# Side-chain replacements in a minibinder against a peptidoglycan binding-like protein

The target is a bacterial peptidoglycan binding-like domain-containing protein.

Target sequence: MNLRENNRGEDVKTVQEILKQLGYNPGPIDGWYGEKTESAVIQFQERNNLYADGIVGPNTWRGLHQALEIQIEEQINPQIENDFQADLMDWVRVPADQYRDGYDRFFLRKDAAEAYMRVRERVIDAGGKLTSSGARRSLRATVGASRSATSFHYTGRALDLFVGSGMENRGRDPFVIAADGDRYWRVFARAEGGEPMEIEAVTYGSRNRGRLISGRFIDLTALFEAEGFERIRARPSFFTGGTWLGAEWWHFQYENGLKKGASTFGGELLKVYTENQVRSTPPWQFRTRIFGINWF

Starting binder: SKRKKYLKELLALLEKIAKEQGINSEDFKAIIKALKKLIENGASKEDIKDLFKEVESQFGLFSEEYQEQVFNLFAKLQQ

This is the structural model for those sequences.
């Protein structure tokens, strides 16, 4: 999990590949955490307001993956085209609560944004926080390691809570996460207006072994589900030695309007992008057979 | 069962890909271990869906030919 000088292996190679793709110079992509790799990590950490110690811990891992996947600029101008299609659903910017190096805003398609705001109103009224690691994934984002080419994040339906706001410090995190069977999680938000609860809270390191944490909470998973969002399961590999990124506790996706057996990834993209936008974006041209995948 | 047969074929294919393309990441090894457990314990339809998403996340490591072979096998698993 933590990577530093003289470490070696495939995780080091993954870090080197990501750094190179982001424009840094990690030296050879050889799986040896040498001086050039450490220097590139320090430079990445400095540019991303992380503690620049040359050690790839959980915060640096999250930062590397976020930088690789999607950059949603705070000042994204509305993409108002002269030939705007009347049936396209708007992208809506919604607020999130700043927590550490998380985001204070992100984008969802309009119906998902409205549902999210109703959840957020409930959380804020109870005195809790709704943190963010973002939502919208750019069509220009490369399909890299650990990321799906058919992610709900492309369609405006998915959001991520800030990955550092849970499973790190059970006693202080804004969110406390419990195993909920069959690789599902239940996410509880700390809130003084919440209910007194004892929660068998897990961490990235403990995986599914919980420790009892007492406090006042709201059942955030239930709030999202009441508004048409669904959680996703941890990746199977999270429990067989995989990366902490497989936890997926932060991911909620808006599923209203999806038809079992009929809805496709491509169909949902065309609700928020024109066909020209989708087909003219280079990474998607080579993935046309993936567009027909039935999610549901 | 037919599902178990295709999961074993998927395992063999992923192990072949790893060997031929030199894939030795801890994440890929963890996926192989998870697949073996699913074969031993029985995989639900939901498990197949999760497995597809996880293997798809590794497609950047595979040749296009292997991506197609894996995709075709998942198509059989969904029938």

All structures here are predicted, and each verdict on binding is computed from their interfaces rather than measured.

## Helix 4 and the target's R289

The first design makes the replacement E68->Q in binder helix 4, which is predicted to improve binding over the start. The glutamate forms a salt bridge with target R289. The neutral glutamine hydrogen-bonds to that arginine instead, as does binder Q67, while binder E54 gains contact with target P236. Position 68 apparently needs no charge to engage R289. This design becomes the baseline, the best so far, on which further replacements are made.

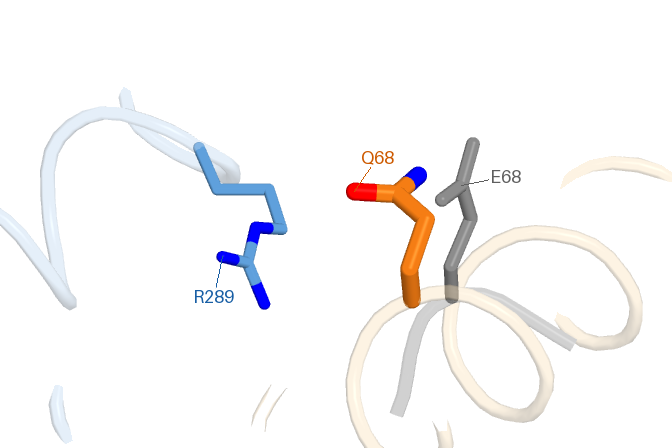
E68->Q beside target R289, with the old side chain in gray, the new one in orange and the target in blue. Throughout, dashed lines are the polar contacts of just the one model drawn; a bond that most other predictions lack is treated as absent in the text.

## Helices 2 and 3 against the target's P236 to T243

With A30->Y, in helix 2, the design is less likely to bind, by the model. The alanine sits against target S237 and G241, and its backbone hydrogen-bonds to target T240. The tyrosine variant cannot be placed reliably, so its contacts are unknown. A backbone this close to the target probably leaves little room for an aromatic ring. The baseline keeps A30.

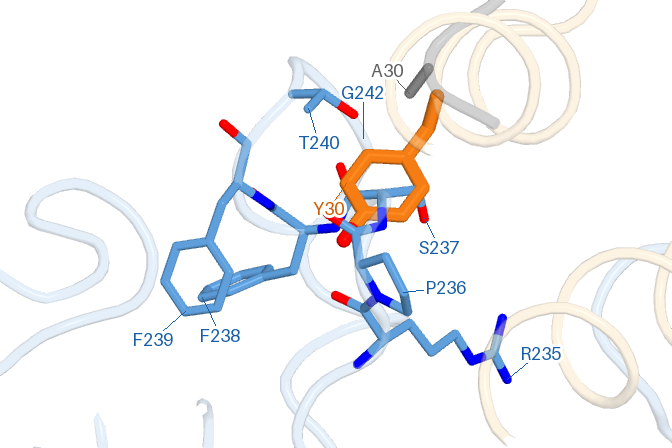
A30->Y superimposed on the baseline's pose, among target R235 to T240 and G242.

The pair L38->M/G60->V, in helices 2 and 3, is predicted to improve binding. L38 has no consistent partner, whereas methionine, longer and more flexible, reaches the nonpolar ring of target P236. G60 only grazes target V143, and V60 makes no lasting contact in this design. Binder Q67 also loses its hydrogen bond to R289. The proline contact is a plausible reason for the gain, but neither replacement is tested alone. Both are carried forward.

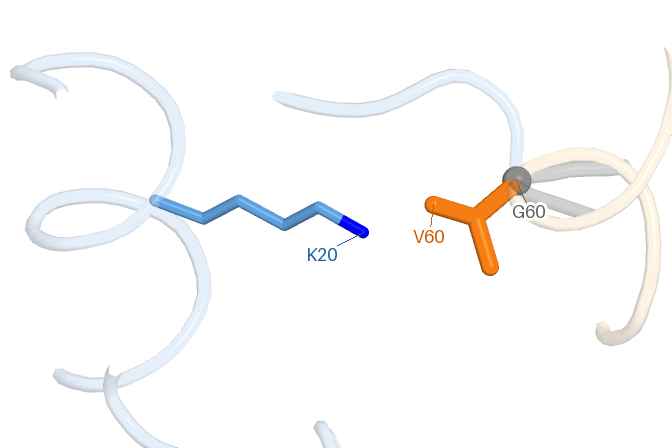
G60->V with target K20, the previous binder superimposed on the new pose.

Next comes A30->E/E54->T, which the model makes far less likely to bind. No dependable bound arrangement emerges. In the baseline, E54 in helix 3 lies along target R235, P236 and S237 and hydrogen-bonds to both the backbone and side chain of S237. Threonine may be too short to do that, while glutamate brings bulk and charge into the close quarters of A30. Either could be responsible, and both are dropped.

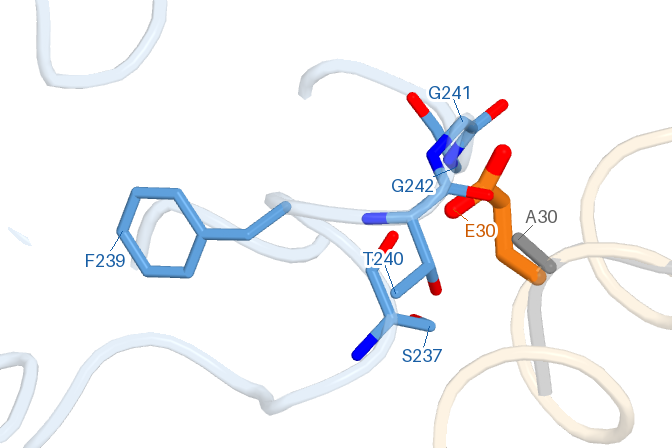
A30->E overlaid on the baseline's pose, near target S237 and F239 to G242.

E26->K reverses a charge in helix 2 and is predicted to improve binding. The glutamate only brushes target G241 and T243, but the lysine rests against T243, and the hydrogen bond from binder Q67 to R289 returns. Lysine's long hydrocarbon stem may suit the threonine's methyl group; no salt bridge appears that would point to the charge itself. K26 joins the baseline.

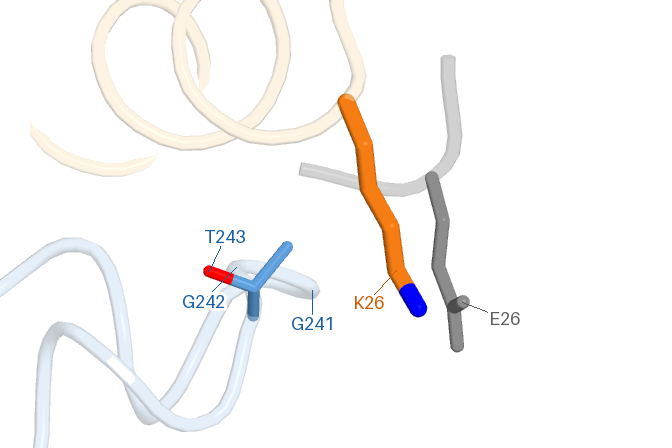
E26->K next to target G241, G242 and T243.

For I31->R, also in helix 2, the prediction is severely impaired binding. Isoleucine makes only a glancing contact with target S237, and the arginine variant has no trustworthy placement. So slight a contact does not explain so large a loss. A long, charged side chain may crowd the S237 region or disturb the binder's own helix packing. I31 stays.

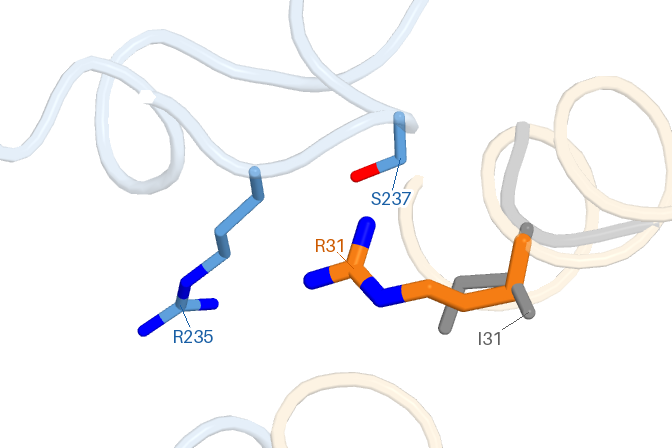
I31->R superimposed on the baseline's pose, with target R235 and S237.

Combining A30->G in helix 2 with F71->I in helix 4 makes binding more likely, by the model. Glycine keeps the backbone hydrogen bond to target T240 but gives up alanine's contacts with S237 and G241. F71 lies against target R289, I290 and I293, whereas I71 just skims the two isoleucines. Elsewhere, binder D27 gains a hydrogen bond to target S146. Smaller side chains may let the binder settle more comfortably, though their effects cannot be separated. Both enter the baseline.

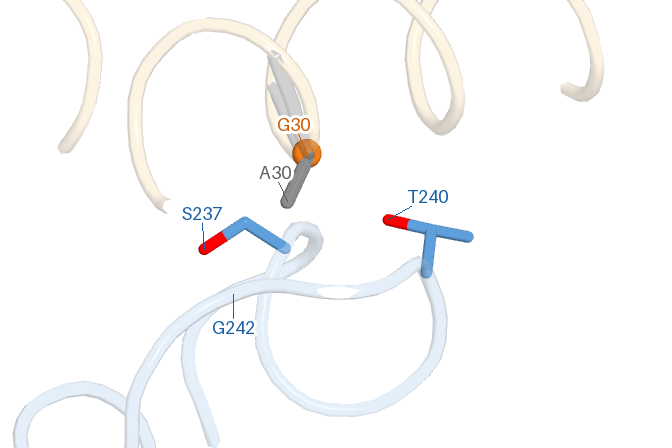
A30->G near target S237, T240 and G242, with the previous binder fitted onto the new pose.

## The target's arginine pair, and binder helix 1

M38->L/D50->G is predicted to impair binding sharply. In the baseline, both binder residues touch target P236, and D50, in helix 3, forms salt bridges with target R183 and R233. The variant cannot be positioned with confidence. Glycine cannot pair with the arginines and tends to loosen a helix, which makes it the likelier cause, but the return to leucine may contribute. Neither is kept.

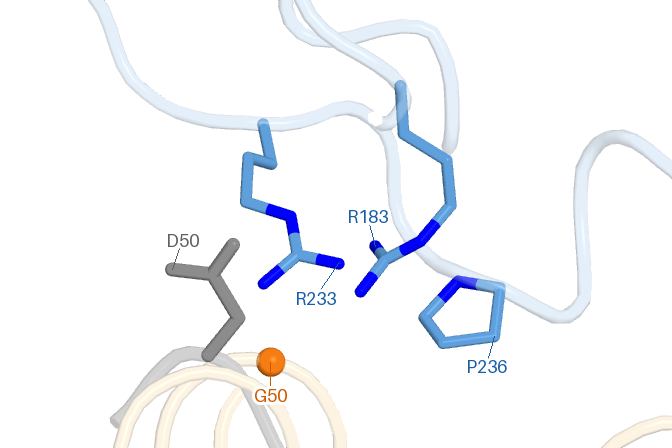
D50->G with target R183, R233 and P236.

Q21->K, in helix 1, leaves predicted binding essentially unchanged. Neither glutamine nor lysine holds a contact with the target, so the added charge presumably has nothing there to pair with or repel. The baseline retains Q21.

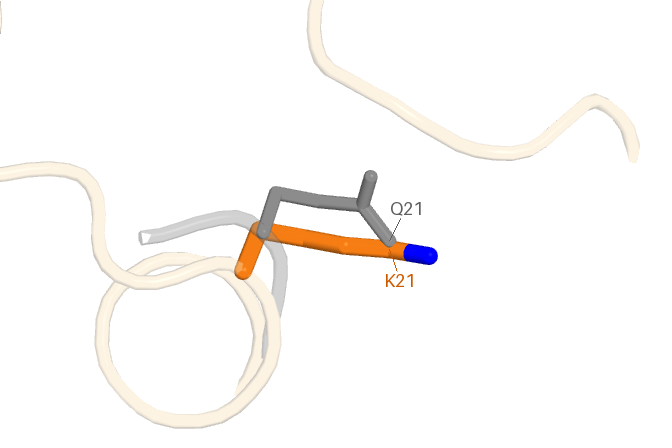
Q21->K, with no target residue near enough to draw.

## The target's loops around S148 and T240

The design with G30->L/E56->Y is much less likely to bind, by the model, and its position on the target is uncertain. In the baseline, G30 makes its backbone hydrogen bond to target T240, and E56 in helix 3 hydrogen-bonds to target S148. Leucine could crowd position 30, as tyrosine seems to, while a ring at 56 could disrupt the polar contact. The two effects are not separated, and the pair is discarded.

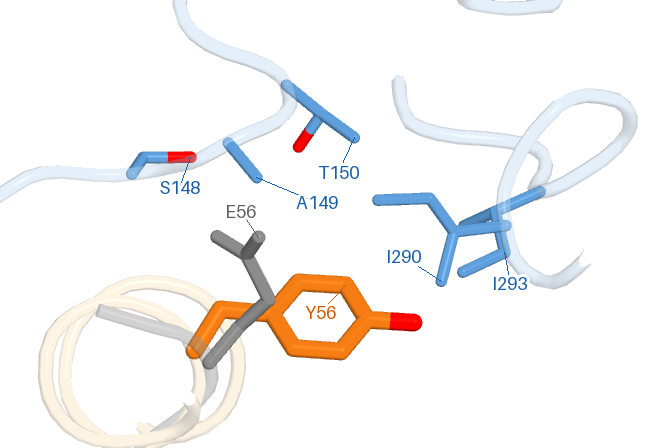
E56->Y overlaid on the baseline's pose, with target S148, A149, T150, I290 and I293.

Two helix 2 replacements, I31->H/K33->L, are predicted to impair binding greatly. The contacts hardly change and do not explain this: L33 leans on target T240 as K33 does, and H31 keeps the faint contact with S237 while adding one with T240. Given the result for I31->R alone, losing a hydrophobic residue at 31 is a reasonable suspect, though L33 is not cleared. The baseline stands.

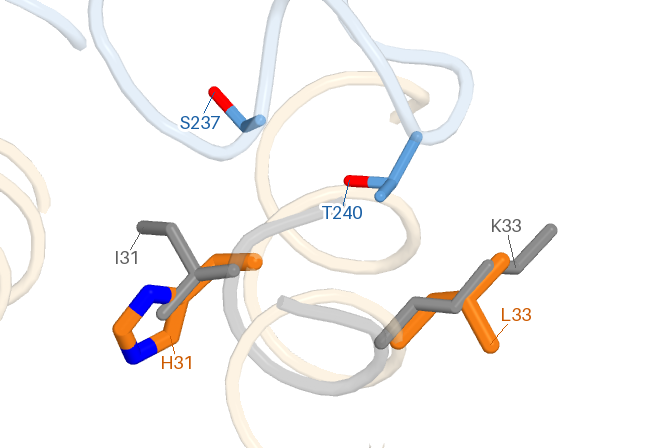
I31->H/K33->L beside target S237 and T240.

With E54->K in helix 3, binding becomes far less likely, by the model, and no reliable complex results. Glutamate accepts hydrogen bonds at target S237 and lies against R235 and P236. Lysine's charged amine cannot accept those bonds and would sit near a positive arginine. This single replacement suggests that E54 is an anchor, which also fits the earlier design containing T54. E54 is retained.

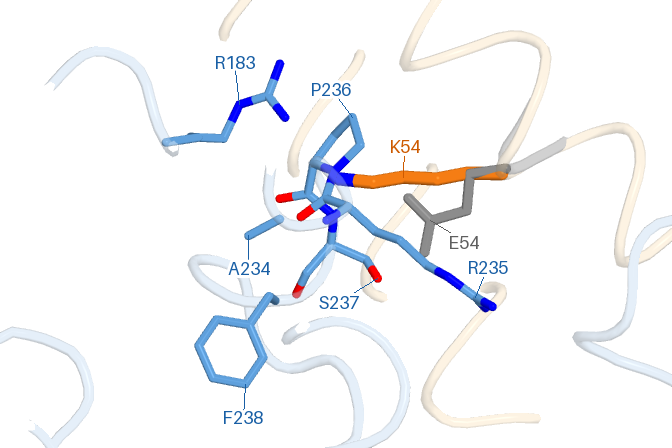
E54->K superimposed on the baseline's pose, among target R183 and A234 to F238.

K26->V/L51->M makes no appreciable difference to predicted binding. Valine keeps lysine's contact with target T243 and adds G242, consistent with a mostly nonpolar role for position 26. In helix 3, M51 rests on target P236, which L51 scarcely reaches, but binder M38 loses its own contact with that proline. One methionine may simply be standing in for the other. Neither replacement is adopted.

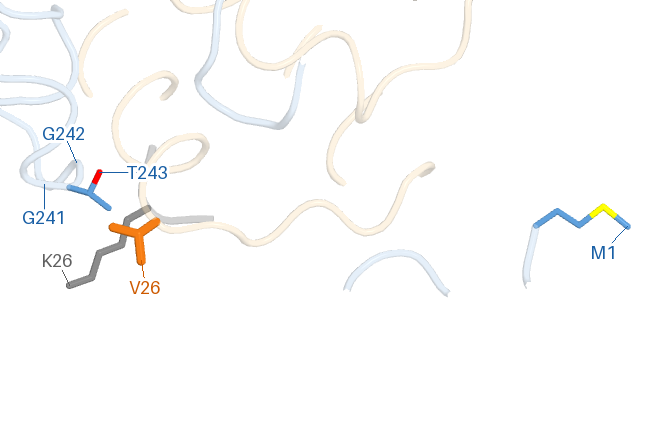
K26->V with target M1, G241, G242 and T243.

After S57->M, in helix 3, the design is about as likely to bind as the baseline, by the model. Serine nestles against target S146 and R147, with backbone-to-backbone hydrogen bonds to both. Methionine instead contacts target R147, S148 and R235. Binder D27 and Q58 lose their hydrogen bonds to S146, and binder L61 comes off target A145. The new packing seems to roughly offset these losses, and S57 remains.

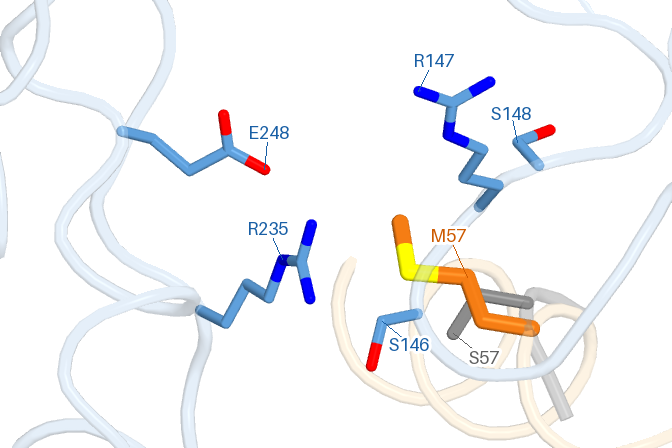
S57->M among target S146, R147, S148, R235 and E248.

## The binder face over P236 and S237

A34->V adds two methyl groups in helix 2 and is predicted to impair binding severely. Alanine fits against target P236 and T240; valine touches both, plus S237. However, binder M38 loses P236, and binder D47 loses its salt bridge to target R183 along with its proximity to the like-charged D182. The branched side chain may wedge the surfaces apart, so an extra local contact can come with losses elsewhere. A34 is kept.

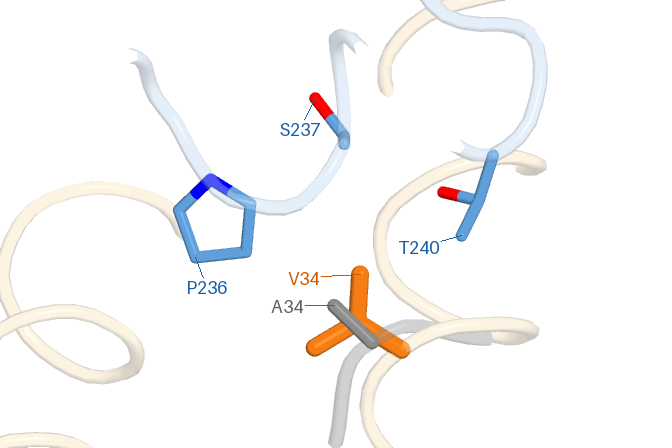
A34->V against target P236, S237 and T240.

The model finds G30->H/D50->E much less likely to bind and gives it no convincing placement. Histidine puts a ring where the binder backbone meets target T240, in line with the other bulky residues at 30. Glutamate preserves the charge of D50, but its extra length could misalign the salt bridges to target R183 and R233. Since histidine might account for the whole loss, tolerance for E50 remains unknown. Neither is carried forward.

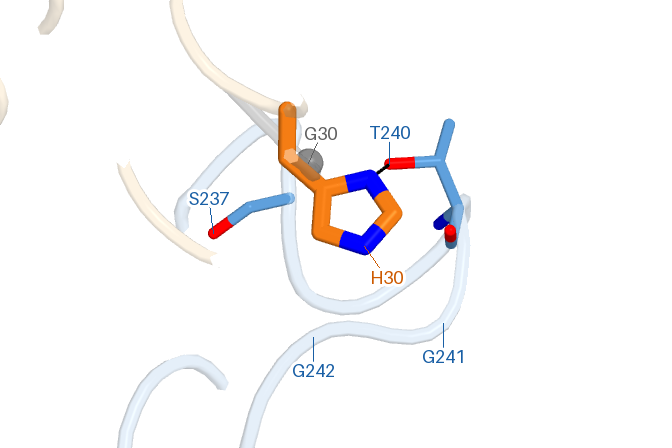
G30->H overlaid on the baseline's pose, with target S237, T240, G241 and G242.

## The whole interface

The best design of the series carries E26->K/A30->G/L38->M/G60->V/E68->Q/F71->I. By the model, it is far more likely to bind than the start, and its interface is predicted with confidence.

Final binder: SKRKKYLKELLALLEKIAKEQGINSKDFKGIIKALKKMIENGASKEDIKDLFKEVESQFVLFSEEYQQQVINLFAKLQQ

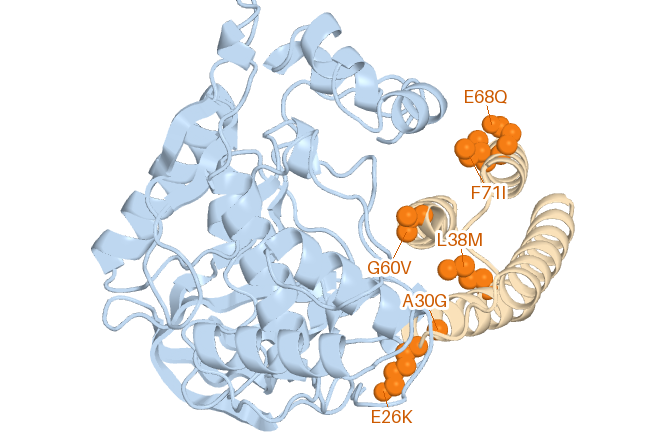
The final complex, with the target in pale blue, the binder in pale orange and side chains that differ from the start as orange spheres.

The predictions favor an acidic face on binder helix 3, with D47 and D50 pairing with target R183 and R233, and E54 hydrogen-bonding to S237. Further along, binder E56, S57 and Q58 make hydrogen bonds to the target's S146 to S148 loop, and the nonpolar V60 and L61 cover A145. Methionine is tolerated at 57.

On helix 2, they favor very small residues at 30 and 34, isoleucine at 31, and a flexible nonpolar side chain such as M38 reaching target P236. Binder K26 and D27 meet target T243, while K33 and K37 lie against T240. On helix 4, the polar E64 and Q67 engage target R289. Glutamine is preferred to glutamate at 68, although Q68 is not among the final contacts.

The clearest things to avoid, each tested alone, are an aromatic ring at 30, arginine at 31, a branched residue such as valine at 34, and a positive charge at 54. On the less certain evidence of paired replacements, the predictions also favor keeping aspartate at 50 and nothing larger than alanine at 30.